User: The site on this target is a chemical patchwork: helices and loops where arginines sit beside acids, with a histidine and only a few greasy side chains between them. A binder has to match charges of both signs and still find something to pack against. The target is the ATP-dependent dethiobiotin synthetase BioD from Verrucomicrobiota, an enzyme of biotin synthesis, and the binder is an antibody Fv. Numbering simply runs along each chain.
Target: MHYFITGTDTDAGKTYVTCLLIEALRREGHAAAGYKPLACGDRVDAHALRQASEDALTLEEVNPVYLKVPASPYAASLLENRTVDVEAARQGFFTLAARFSHVLVEGAGGWEVPLTDKLSMADLAADLAIPIIVVVNNRLGCLNHTILTVKNIQARGLTCAGIILNYAQDERDLASISNRMVLQQFLGVPVLAEIMHGESQMDWPADLAL
Starting antibody: VH: EVQLQESGAELMKPGASVKISCKATGYNFTDYTIEWIKQRPGHSLEWIGEIGTGSGVTYYNEKVKGKVTFTADASSNTAYMQLSSLTSEDSAVYYCARIGKKKSYWGQGTTLTVSS VL: DIELTQSPATLSVTPGDSVSLSCRASQSVSTLLHWYQQKSHESPRLLIKYATESMSGIPSRFSGSGSGTDFTLSINSVETEDFGVYFCQQIEGQDRTFGGGTKLDIK

Predicted structure:
Amino acid sequence: MHYFITGTDTDAGKTYVTCLLIEALRREGHAAAGYKPLACGDRVDAHALRQASEDALTLEEVNPVYLKVPASPYAASLLENRTVDVEAARQGFFTLAARFSHVLVEGAGGWEVPLTDKLSMADLAADLAIPIIVVVNNRLGCLNHTILTVKNIQARGLTCAGIILNYAQDERDLASISNRMVLQQFLGVPVLAEIMHGESQMDWPADLAL
Amino acid sequence: EVQLQESGAELMKPGASVKISCKATGYNFTDYTIEWIKQRPGHSLEWIGEIGTGSGVTYYNEKVKGKVTFTADASSNTAYMQLSSLTSEDSAVYYCARIGKKKSYWGQGTTLTVSS
Amino acid sequence: DIELTQSPATLSVTPGDSVSLSCRASQSVSTLLHWYQQKSHESPRLLIKYATESMSGIPSRFSGSGSGTDFTLSINSVETEDFGVYFCQQIEGQDRTFGGGTKLDIK
Repeated sequence: MHYFITGTDTDAGKTYVTCLLIEALRREGHAAAGYKPLACGDRVDAHALRQASEDALTLEEVNPVYLKVPASPYAASLLENRTVDVEAARQGFFTLAARFSHVLVEGAGGWEVPLTDKLSMADLAADLAIPIIVVVNNRLGCLNHTILTVKNIQARGLTCAGIILNYAQDERDLASISNRMVLQQFLGVPVLAEIMHGESQMDWPADLAL
Repeated sequence: EVQLQESGAELMKPGASVKISCKATGYNFTDYTIEWIKQRPGHSLEWIGEIGTGSGVTYYNEKVKGKVTFTADASSNTAYMQLSSLTSEDSAVYYCARIGKKKSYWGQGTTLTVSS
Repeated sequence: DIELTQSPATLSVTPGDSVSLSCRASQSVSTLLHWYQQKSHESPRLLIKYATESMSGIPSRFSGSGSGTDFTLSINSVETEDFGVYFCQQIEGQDRTFGGGTKLDIK
């Protein structure tokens, strides 16, 4: 089973959570790899995914499209006077999916971030036709972003496999505890896991298909 | 134990080609990339590139484009680097390496001397 | 190309001294910087990944710090087996450039 990892915003913790998921699969003996189809500004995320995949891939296999300008993909492409190669991003996934039983695809930025004047990250995710996991930065205000993201995924006819709550703060507070309860009641998708600040390991979520 | 064993020293003439080997033992060869590093006498290290040993996908430093070709043979657990059109600037020690999350493993180095 | 400038070029120390080796990048490499040790007539040895992450078996007296353009390798209480050349490498750019090295000599 392959999954697309999106987040409620750039700082939701997508890379951290994706690495934990890859490592959980590999501890259970699965052929798992991370894929960052598109990166802007730096390649920190791509290197982290490569390392979580135990360096089975070259950096270019992990990250075929790289824009140096630290901006959203379409904005970076305009500033660099080039076009985002969405087809290379798409083809790179299918090449890996032929070799690995589990490819975890990490999106750039948020769900609807523009890639070109006509295509967004969501359009790429739809073309891959794999279930979506939404990583949530569990803080005050995250409910709106999460609900909009999940509802957009569902409105496109895509499968949202669930959400993962990431606790970027050192401590849980009443807002972060209540967010879990509200999202569980309001959304029609499972809360797959909660990742506490500083956790370095997770088990593969029970409600997530292998 | 993980080991990388490189081929022996080479003495070559300008214009020739050479193929340096890196035989891996002690692990599943196709599970890790192999990187190649050059060191000229009295100079710093130079990253040459890497190969996905299972996929055959290569990535080269731009400065060696057209000079270097990587291959890998999973049946013999051996990675290869071919250098073409040799010049005196190719005289160096060449290392293969497997760099993992917590451990790195290096070949002993292959000394290439290009002399007219 | 992203250039890395290491300073000092040579550092002479007495065992027991604590030292810091500098690596400066010509542009930001985020945390994508590695440190290597090479002893005379040996293959290089990776000490620190990603500016701060120690490899297994590296003595705790070695530590790395920095991000962006300025990076430091610190050696607390230098031992006689520590002399050799230390290289930084950036892995942000396509060229994955090494610095020129710092030679650590026993005084």
How does the starting design meet that surface?

Expert: First, a caution: everything here is computed, the structures and the verdicts alike. A prediction model's view of the interface labels each candidate, and no assay has tested any of them.

In the modelled complex, heavy-chain Glu50 forms a salt bridge with target Arg50, and heavy-chain Lys101 forms one with target Glu23. The light chain covers the other side, where Leu32, Tyr50 and Ile91 gather around target His47 and Glu92 reaches target Arg43 and Tyr66. This design is the first reference.

User: Take a double mutation in CDR-L3, threonine in place of light-chain Ile91 and tyrosine in place of light-chain Arg96. Can it be regarded as beneficial for engagement of the target?

Expert: No, it is predicted to be strongly detrimental, so the reference stays. Ile91 packs on target His47 and its backbone hydrogen-bonds to that residue, while Arg96 sits near target Arg50, like charge facing like. With both changed, the model finds no placement it trusts. Threonine's smaller, more polar side chain may pack less well on His47, but the pair can't show which mutation does the damage.

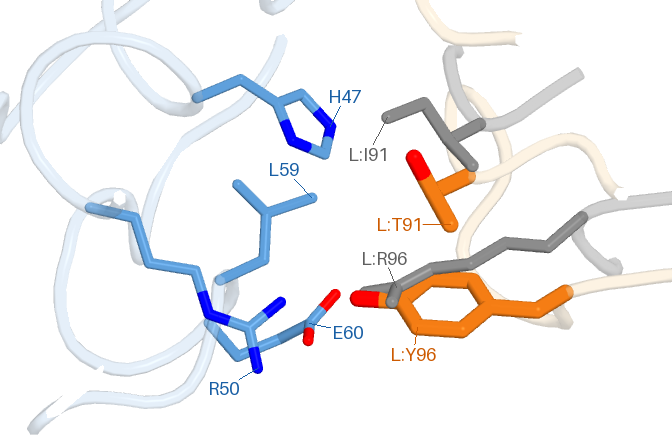
Light-chain Ile91 to threonine and Arg96 to tyrosine, old side chains in gray and new ones in orange, with target His47, Arg50, Leu59 and Glu60 in blue. These views use one predicted model apiece and draw its polar contacts as dashes; only those that persist from model to model count as bonds in the text.

User: Now methionine in place of light-chain Leu32, in CDR-L1. Does this candidate outperform the reference at binding?

Expert: No, it is expected to underperform by a wide margin, and leucine is kept. Leu32 packs against target Arg43, Val44 and His47, and the methionine candidate has no reliable pose. Both side chains are greasy, so lost hydrophobicity is an unlikely cause. Methionine's longer, more flexible shape may simply suit this spot less.

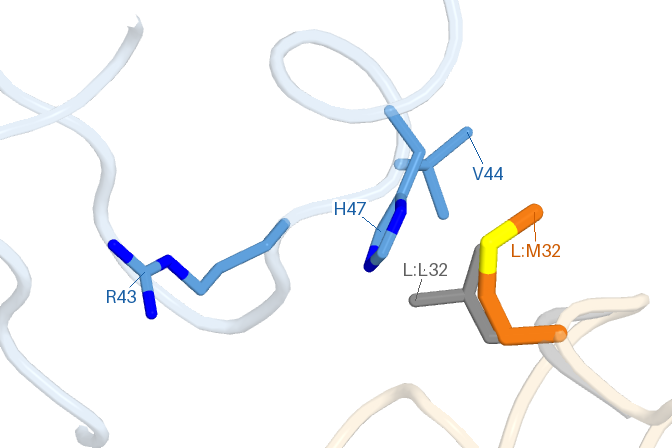
Light-chain Leu32 to methionine, beside target Arg43, Val44 and His47.

User: Next, two serines become glycine: heavy-chain Ser55 in CDR-H2 and light-chain Ser30 in CDR-L1. Does the candidate still hold onto the target as well as before?

Expert: No, it is predicted to hold on far less well, and both serines remain. In the reference, Ser55 hydrogen-bonds to target Glu61 and Ser30 to target Asp42. Glycine has no side chain with which to replace either bond, which probably contributes to the loss of a dependable pose. How much each position matters can't be separated here.

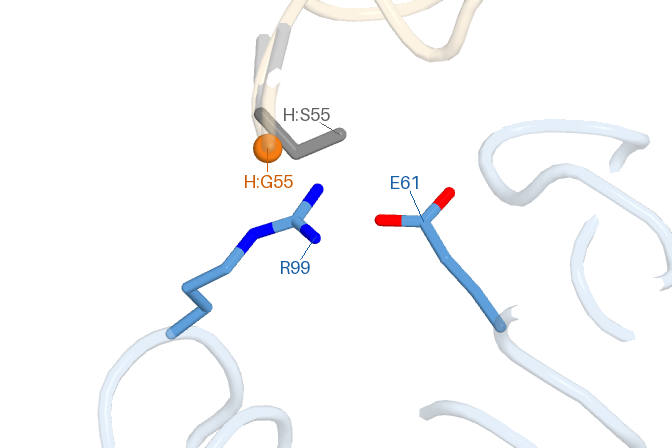
Heavy-chain Ser55 to glycine, near target Glu61 and Arg99.

User: What about arginine in place of light-chain Ser30 alone? Is it harmful or helpful to the complex with the target?

Expert: Harmful, and by a large margin in the prediction; serine stays. Ser30's partner is the acidic target Asp42, so a positive charge might look attractive on paper. Yet the model can't place this candidate with any confidence. Arginine is much larger than serine, and the bulk may be more than this spot accepts.

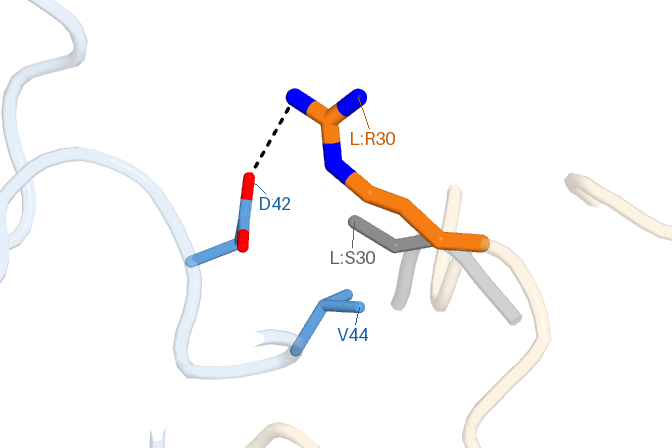
Light-chain Ser30 to arginine, near target Asp42 and Val44.

User: Consider serine in place of light-chain Tyr50, in CDR-L2. Might this candidate be expected to bind the target more poorly?

Expert: Yes, much poorer binding is expected, and the reference keeps its tyrosine. Tyr50 lays its ring against target His47. Serine is small and has no ring, so that packing is probably lost, and the model gives no trustworthy pose to show what replaces it.

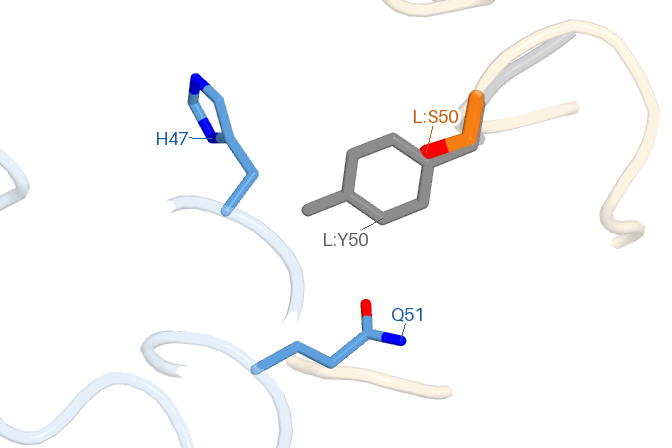
Light-chain Tyr50 to serine, laid onto the earlier design's pose, with target His47 and Gln51.

User: Over in CDR-H3, histidine replaces heavy-chain Ile99. What's the effect on binding to the target?

Expert: Neutral, as far as the model can tell, so the mutation is not carried forward. Ile99 only grazes target Asp55, and histidine does the same. A side chain at the margin of the interface probably has little influence, even when its polarity changes.

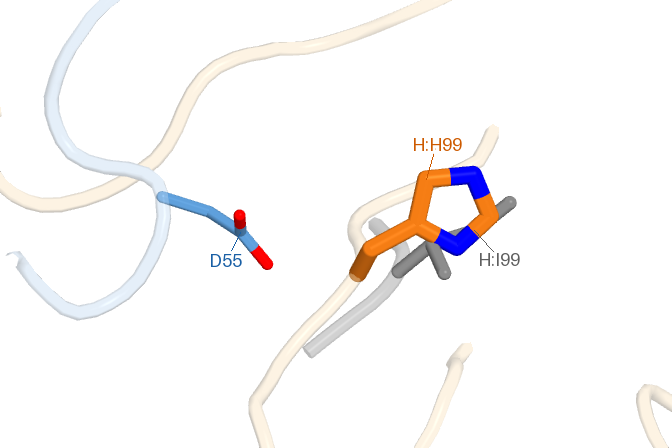
Heavy-chain Ile99 to histidine, near target Asp55.

User: Back to light-chain position 50, this time with tryptophan in place of Tyr50. Can that be regarded as beneficial for engagement of the target?

Expert: No, it is predicted to be inconsequential, and tyrosine stays in the reference. Tryptophan still packs on target His47 and spreads onto target Ala48 and Gln51 as well. The extra contact brings no predicted gain. Since another aromatic is tolerated where serine is not, a ring against His47 may be what counts.

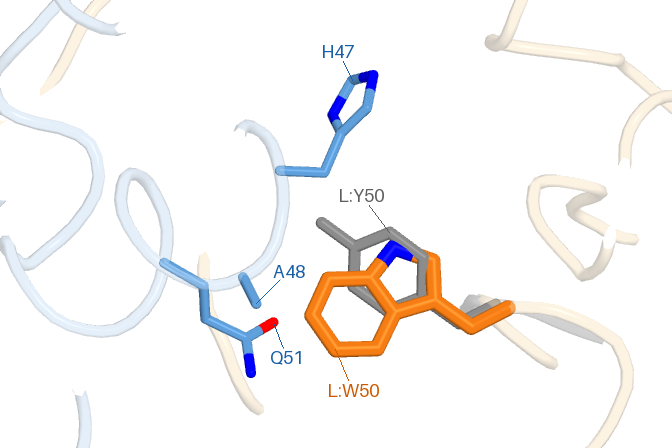
Light-chain Tyr50 to tryptophan, beside target His47, Ala48 and Gln51.

User: And arginine in place of light-chain Leu32? Does this candidate outperform the reference at binding?

Expert: No, it is predicted to underperform badly, so leucine stays. The mutation puts a positive charge where Leu32 packs on target Arg43, Val44 and His47. Repulsion from Arg43 is a plausible cause, though no confident new contacts are available to confirm it.

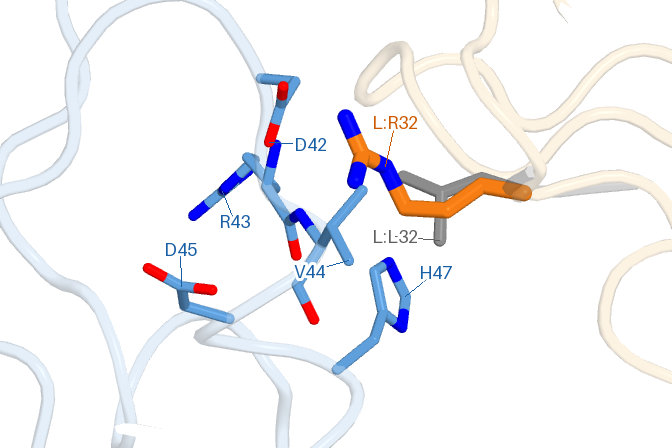
Light-chain Leu32 to arginine, laid onto the earlier design's pose, with target Asp42, Arg43, Val44, Asp45 and His47.

User: Now a pair of small changes: alanine in place of heavy-chain Gly54, in CDR-H2, and glutamine in place of light-chain Glu53, in CDR-L2. Does the candidate still hold onto the target as well as before?

Expert: Yes, and even better, according to the prediction. Both mutations are carried forward into a new reference. The contacts don't explain the gain: position 54 lies at the fringe near target Arg99 and position 53 near target Gln51, before and after alike. Nor can the credit be assigned to one mutation or the other.

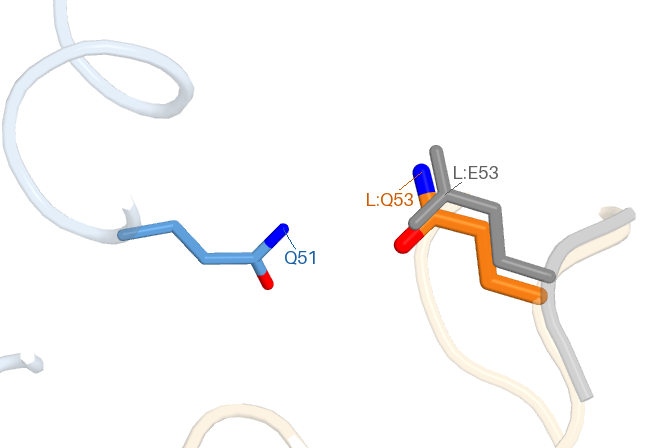
Light-chain Glu53 to glutamine, near target Gln51.

User: On that new reference, valine replaces light-chain Ile91. Is it harmful or helpful to the complex with the target?

Expert: Helpful, in the model's estimate, and valine joins the reference. Like isoleucine, it packs on target His47 while its backbone keeps the hydrogen bond to the same residue. In addition, light-chain Tyr50 now hydrogen-bonds to His47. Valine is slightly smaller but still greasy, which may let the neighboring tyrosine settle better.

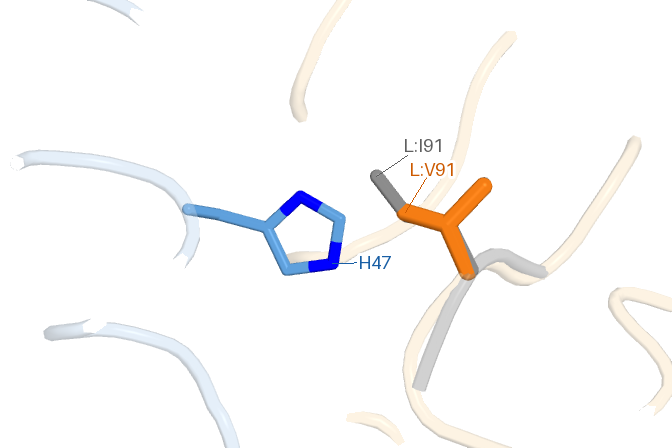
Light-chain Ile91 to valine, against target His47.

User: Another pair: serine in place of heavy-chain Val57, in CDR-H2, and phenylalanine in place of light-chain Leu32. Might this candidate be expected to bind the target more poorly?

Expert: Yes, far poorer binding is expected, and neither mutation is kept. Val57 packs on target Glu61, and Leu32 on target Arg43, Val44 and His47. The model has no firm pose for the double mutant. Phenylalanine's bulky ring may not fit where leucine does, but the serine could be equally to blame.

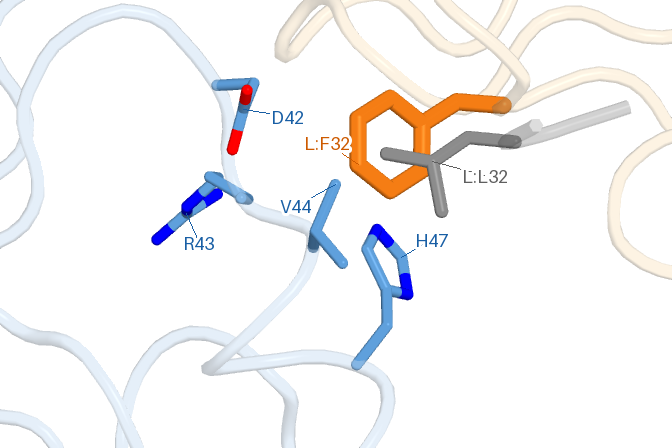
Light-chain Leu32 to phenylalanine, near target Asp42, Arg43, Val44 and His47.

User: In CDR-H1, arginine replaces heavy-chain Tyr32. What's the effect on binding to the target?

Expert: Positive, by prediction, and arginine enters the reference. Tyr32 only brushes target Glu54, Asp55 and Ala56. Arg32 forms a salt bridge with Glu54, hydrogen-bonds to that residue's backbone, and packs on Glu54 and Asp55. There are costs: target Arg26 is a like charge nearby, heavy-chain Lys101 loses a backbone hydrogen bond to Asp55, and light-chain Tyr50 loses its packing on Gln51. The new pairing of opposite charges probably outweighs them.

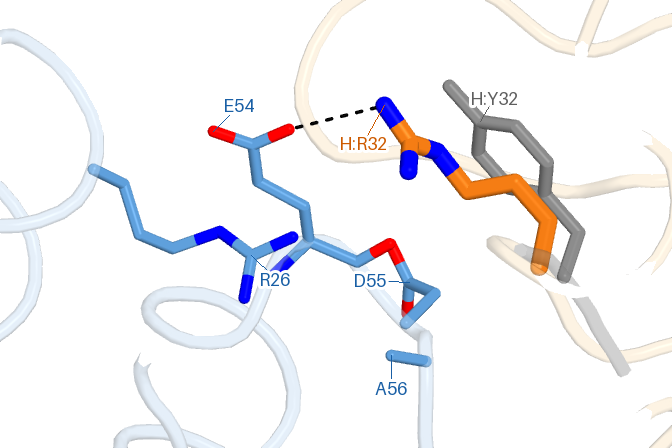
Heavy-chain Tyr32 to arginine, among target Arg26, Glu54, Asp55 and Ala56.

User: With that in place, isoleucine replaces light-chain Tyr50. Can it be regarded as beneficial for engagement of the target?

Expert: No, it is predicted to be detrimental, so tyrosine stays. Tyr50 both packs on target His47 and hydrogen-bonds to it, whereas isoleucine keeps no steady contact with the target. Isoleucine is greasy but has neither a ring nor a polar group, so it probably can't stand in for tyrosine.

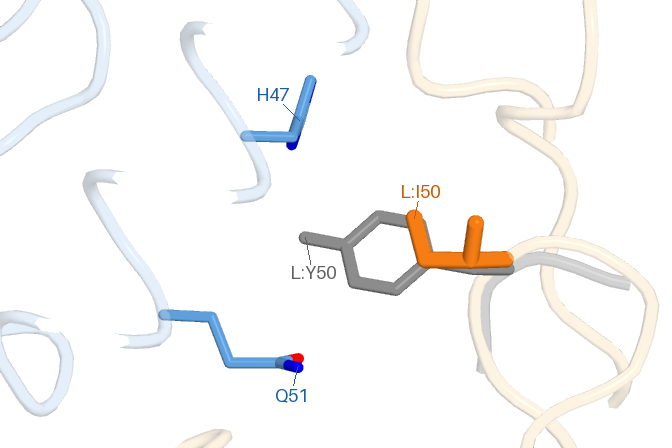
Light-chain Tyr50 to isoleucine, near target His47 and Gln51.

User: And aspartate in place of heavy-chain Thr30, in CDR-H1? Does this candidate outperform the reference at binding?

Expert: No, it is predicted to underperform, and threonine is retained. Thr30 barely reaches target Arg99, and Asp30 has no lasting contact at all, despite its opposite charge. Elsewhere, light-chain Ser30 gains packing on target Asp42 while heavy-chain Arg32 loses its packing on Asp55. That last loss may contribute, but the contacts don't fully account for the result.

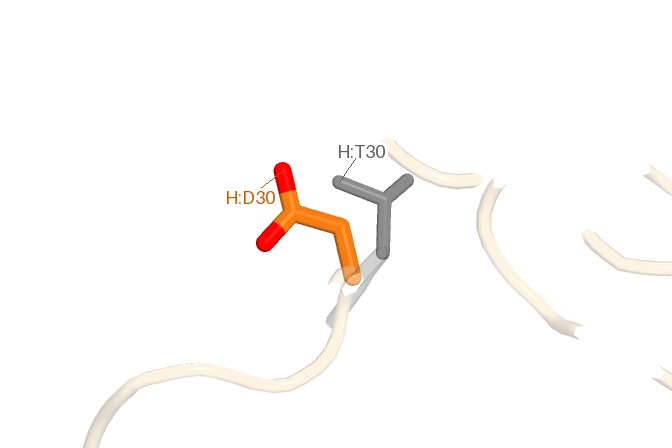
Heavy-chain Thr30 to aspartate, with no target residue close enough to be drawn.

User: Which design stands as the overall best, then?

Expert: The reference carrying heavy-chain Ala54 and Arg32 with light-chain Gln53 and Val91. It is predicted to be far better than the starting antibody, with a confident modelled interface.
Final antibody: VH: EVQLQESGAELMKPGASVKISCKATGYNFTDRTIEWIKQRPGHSLEWIGEIGTASGVTYYNEKVKGKVTFTADASSNTAYMQLSSLTSEDSAVYYCARIGKKKSYWGQGTTLTVSS VL: DIELTQSPATLSVTPGDSVSLSCRASQSVSTLLHWYQQKSHESPRLLIKYATQSMSGIPSRFSGSGSGTDFTLSINSVETEDFGVYFCQQVEGQDRTFGGGTKLDIK

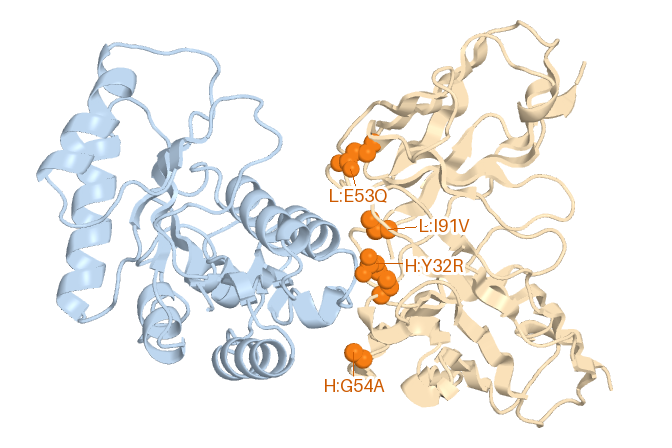
The whole final complex, target in pale blue and binder in pale orange, with the side chains that differ from the start as orange spheres.

User: So what does this target want from a binder?

Expert: The predictions favor a snug light-chain surface around target His47. Position 32 wants leucine: methionine and arginine each fail there, and phenylalanine fails alongside a second mutation. Position 50 wants an aromatic; tyrosine and tryptophan serve about equally, while serine and isoleucine do not. Position 91 favors compact, greasy valine over isoleucine, and threonine is doubtful, having been tried only in a losing pair. Position 30 should stay serine, since arginine fails there and glycine fails in a pair.

On the heavy chain, the predictions favor charges placed opposite their partners. Arg32 suits the acidic stretch at target Glu54 and Asp55. Glu50 facing target Arg50 and Lys101 facing target Glu23 look like anchors worth keeping, though neither has been varied. Ser55 and Val57 are best left alone, with the doubt that each was changed only in company. Position 99 seems indifferent to isoleucine or histidine.

What to avoid is bulk or charge forced into the light-chain contact around His47, and the assumption that an opposite charge always helps: aspartate at heavy-chain position 30 makes no steady contact and is predicted to weaken binding. The gain from Ala54 with Gln53 is worth keeping as a pair, its cause still open.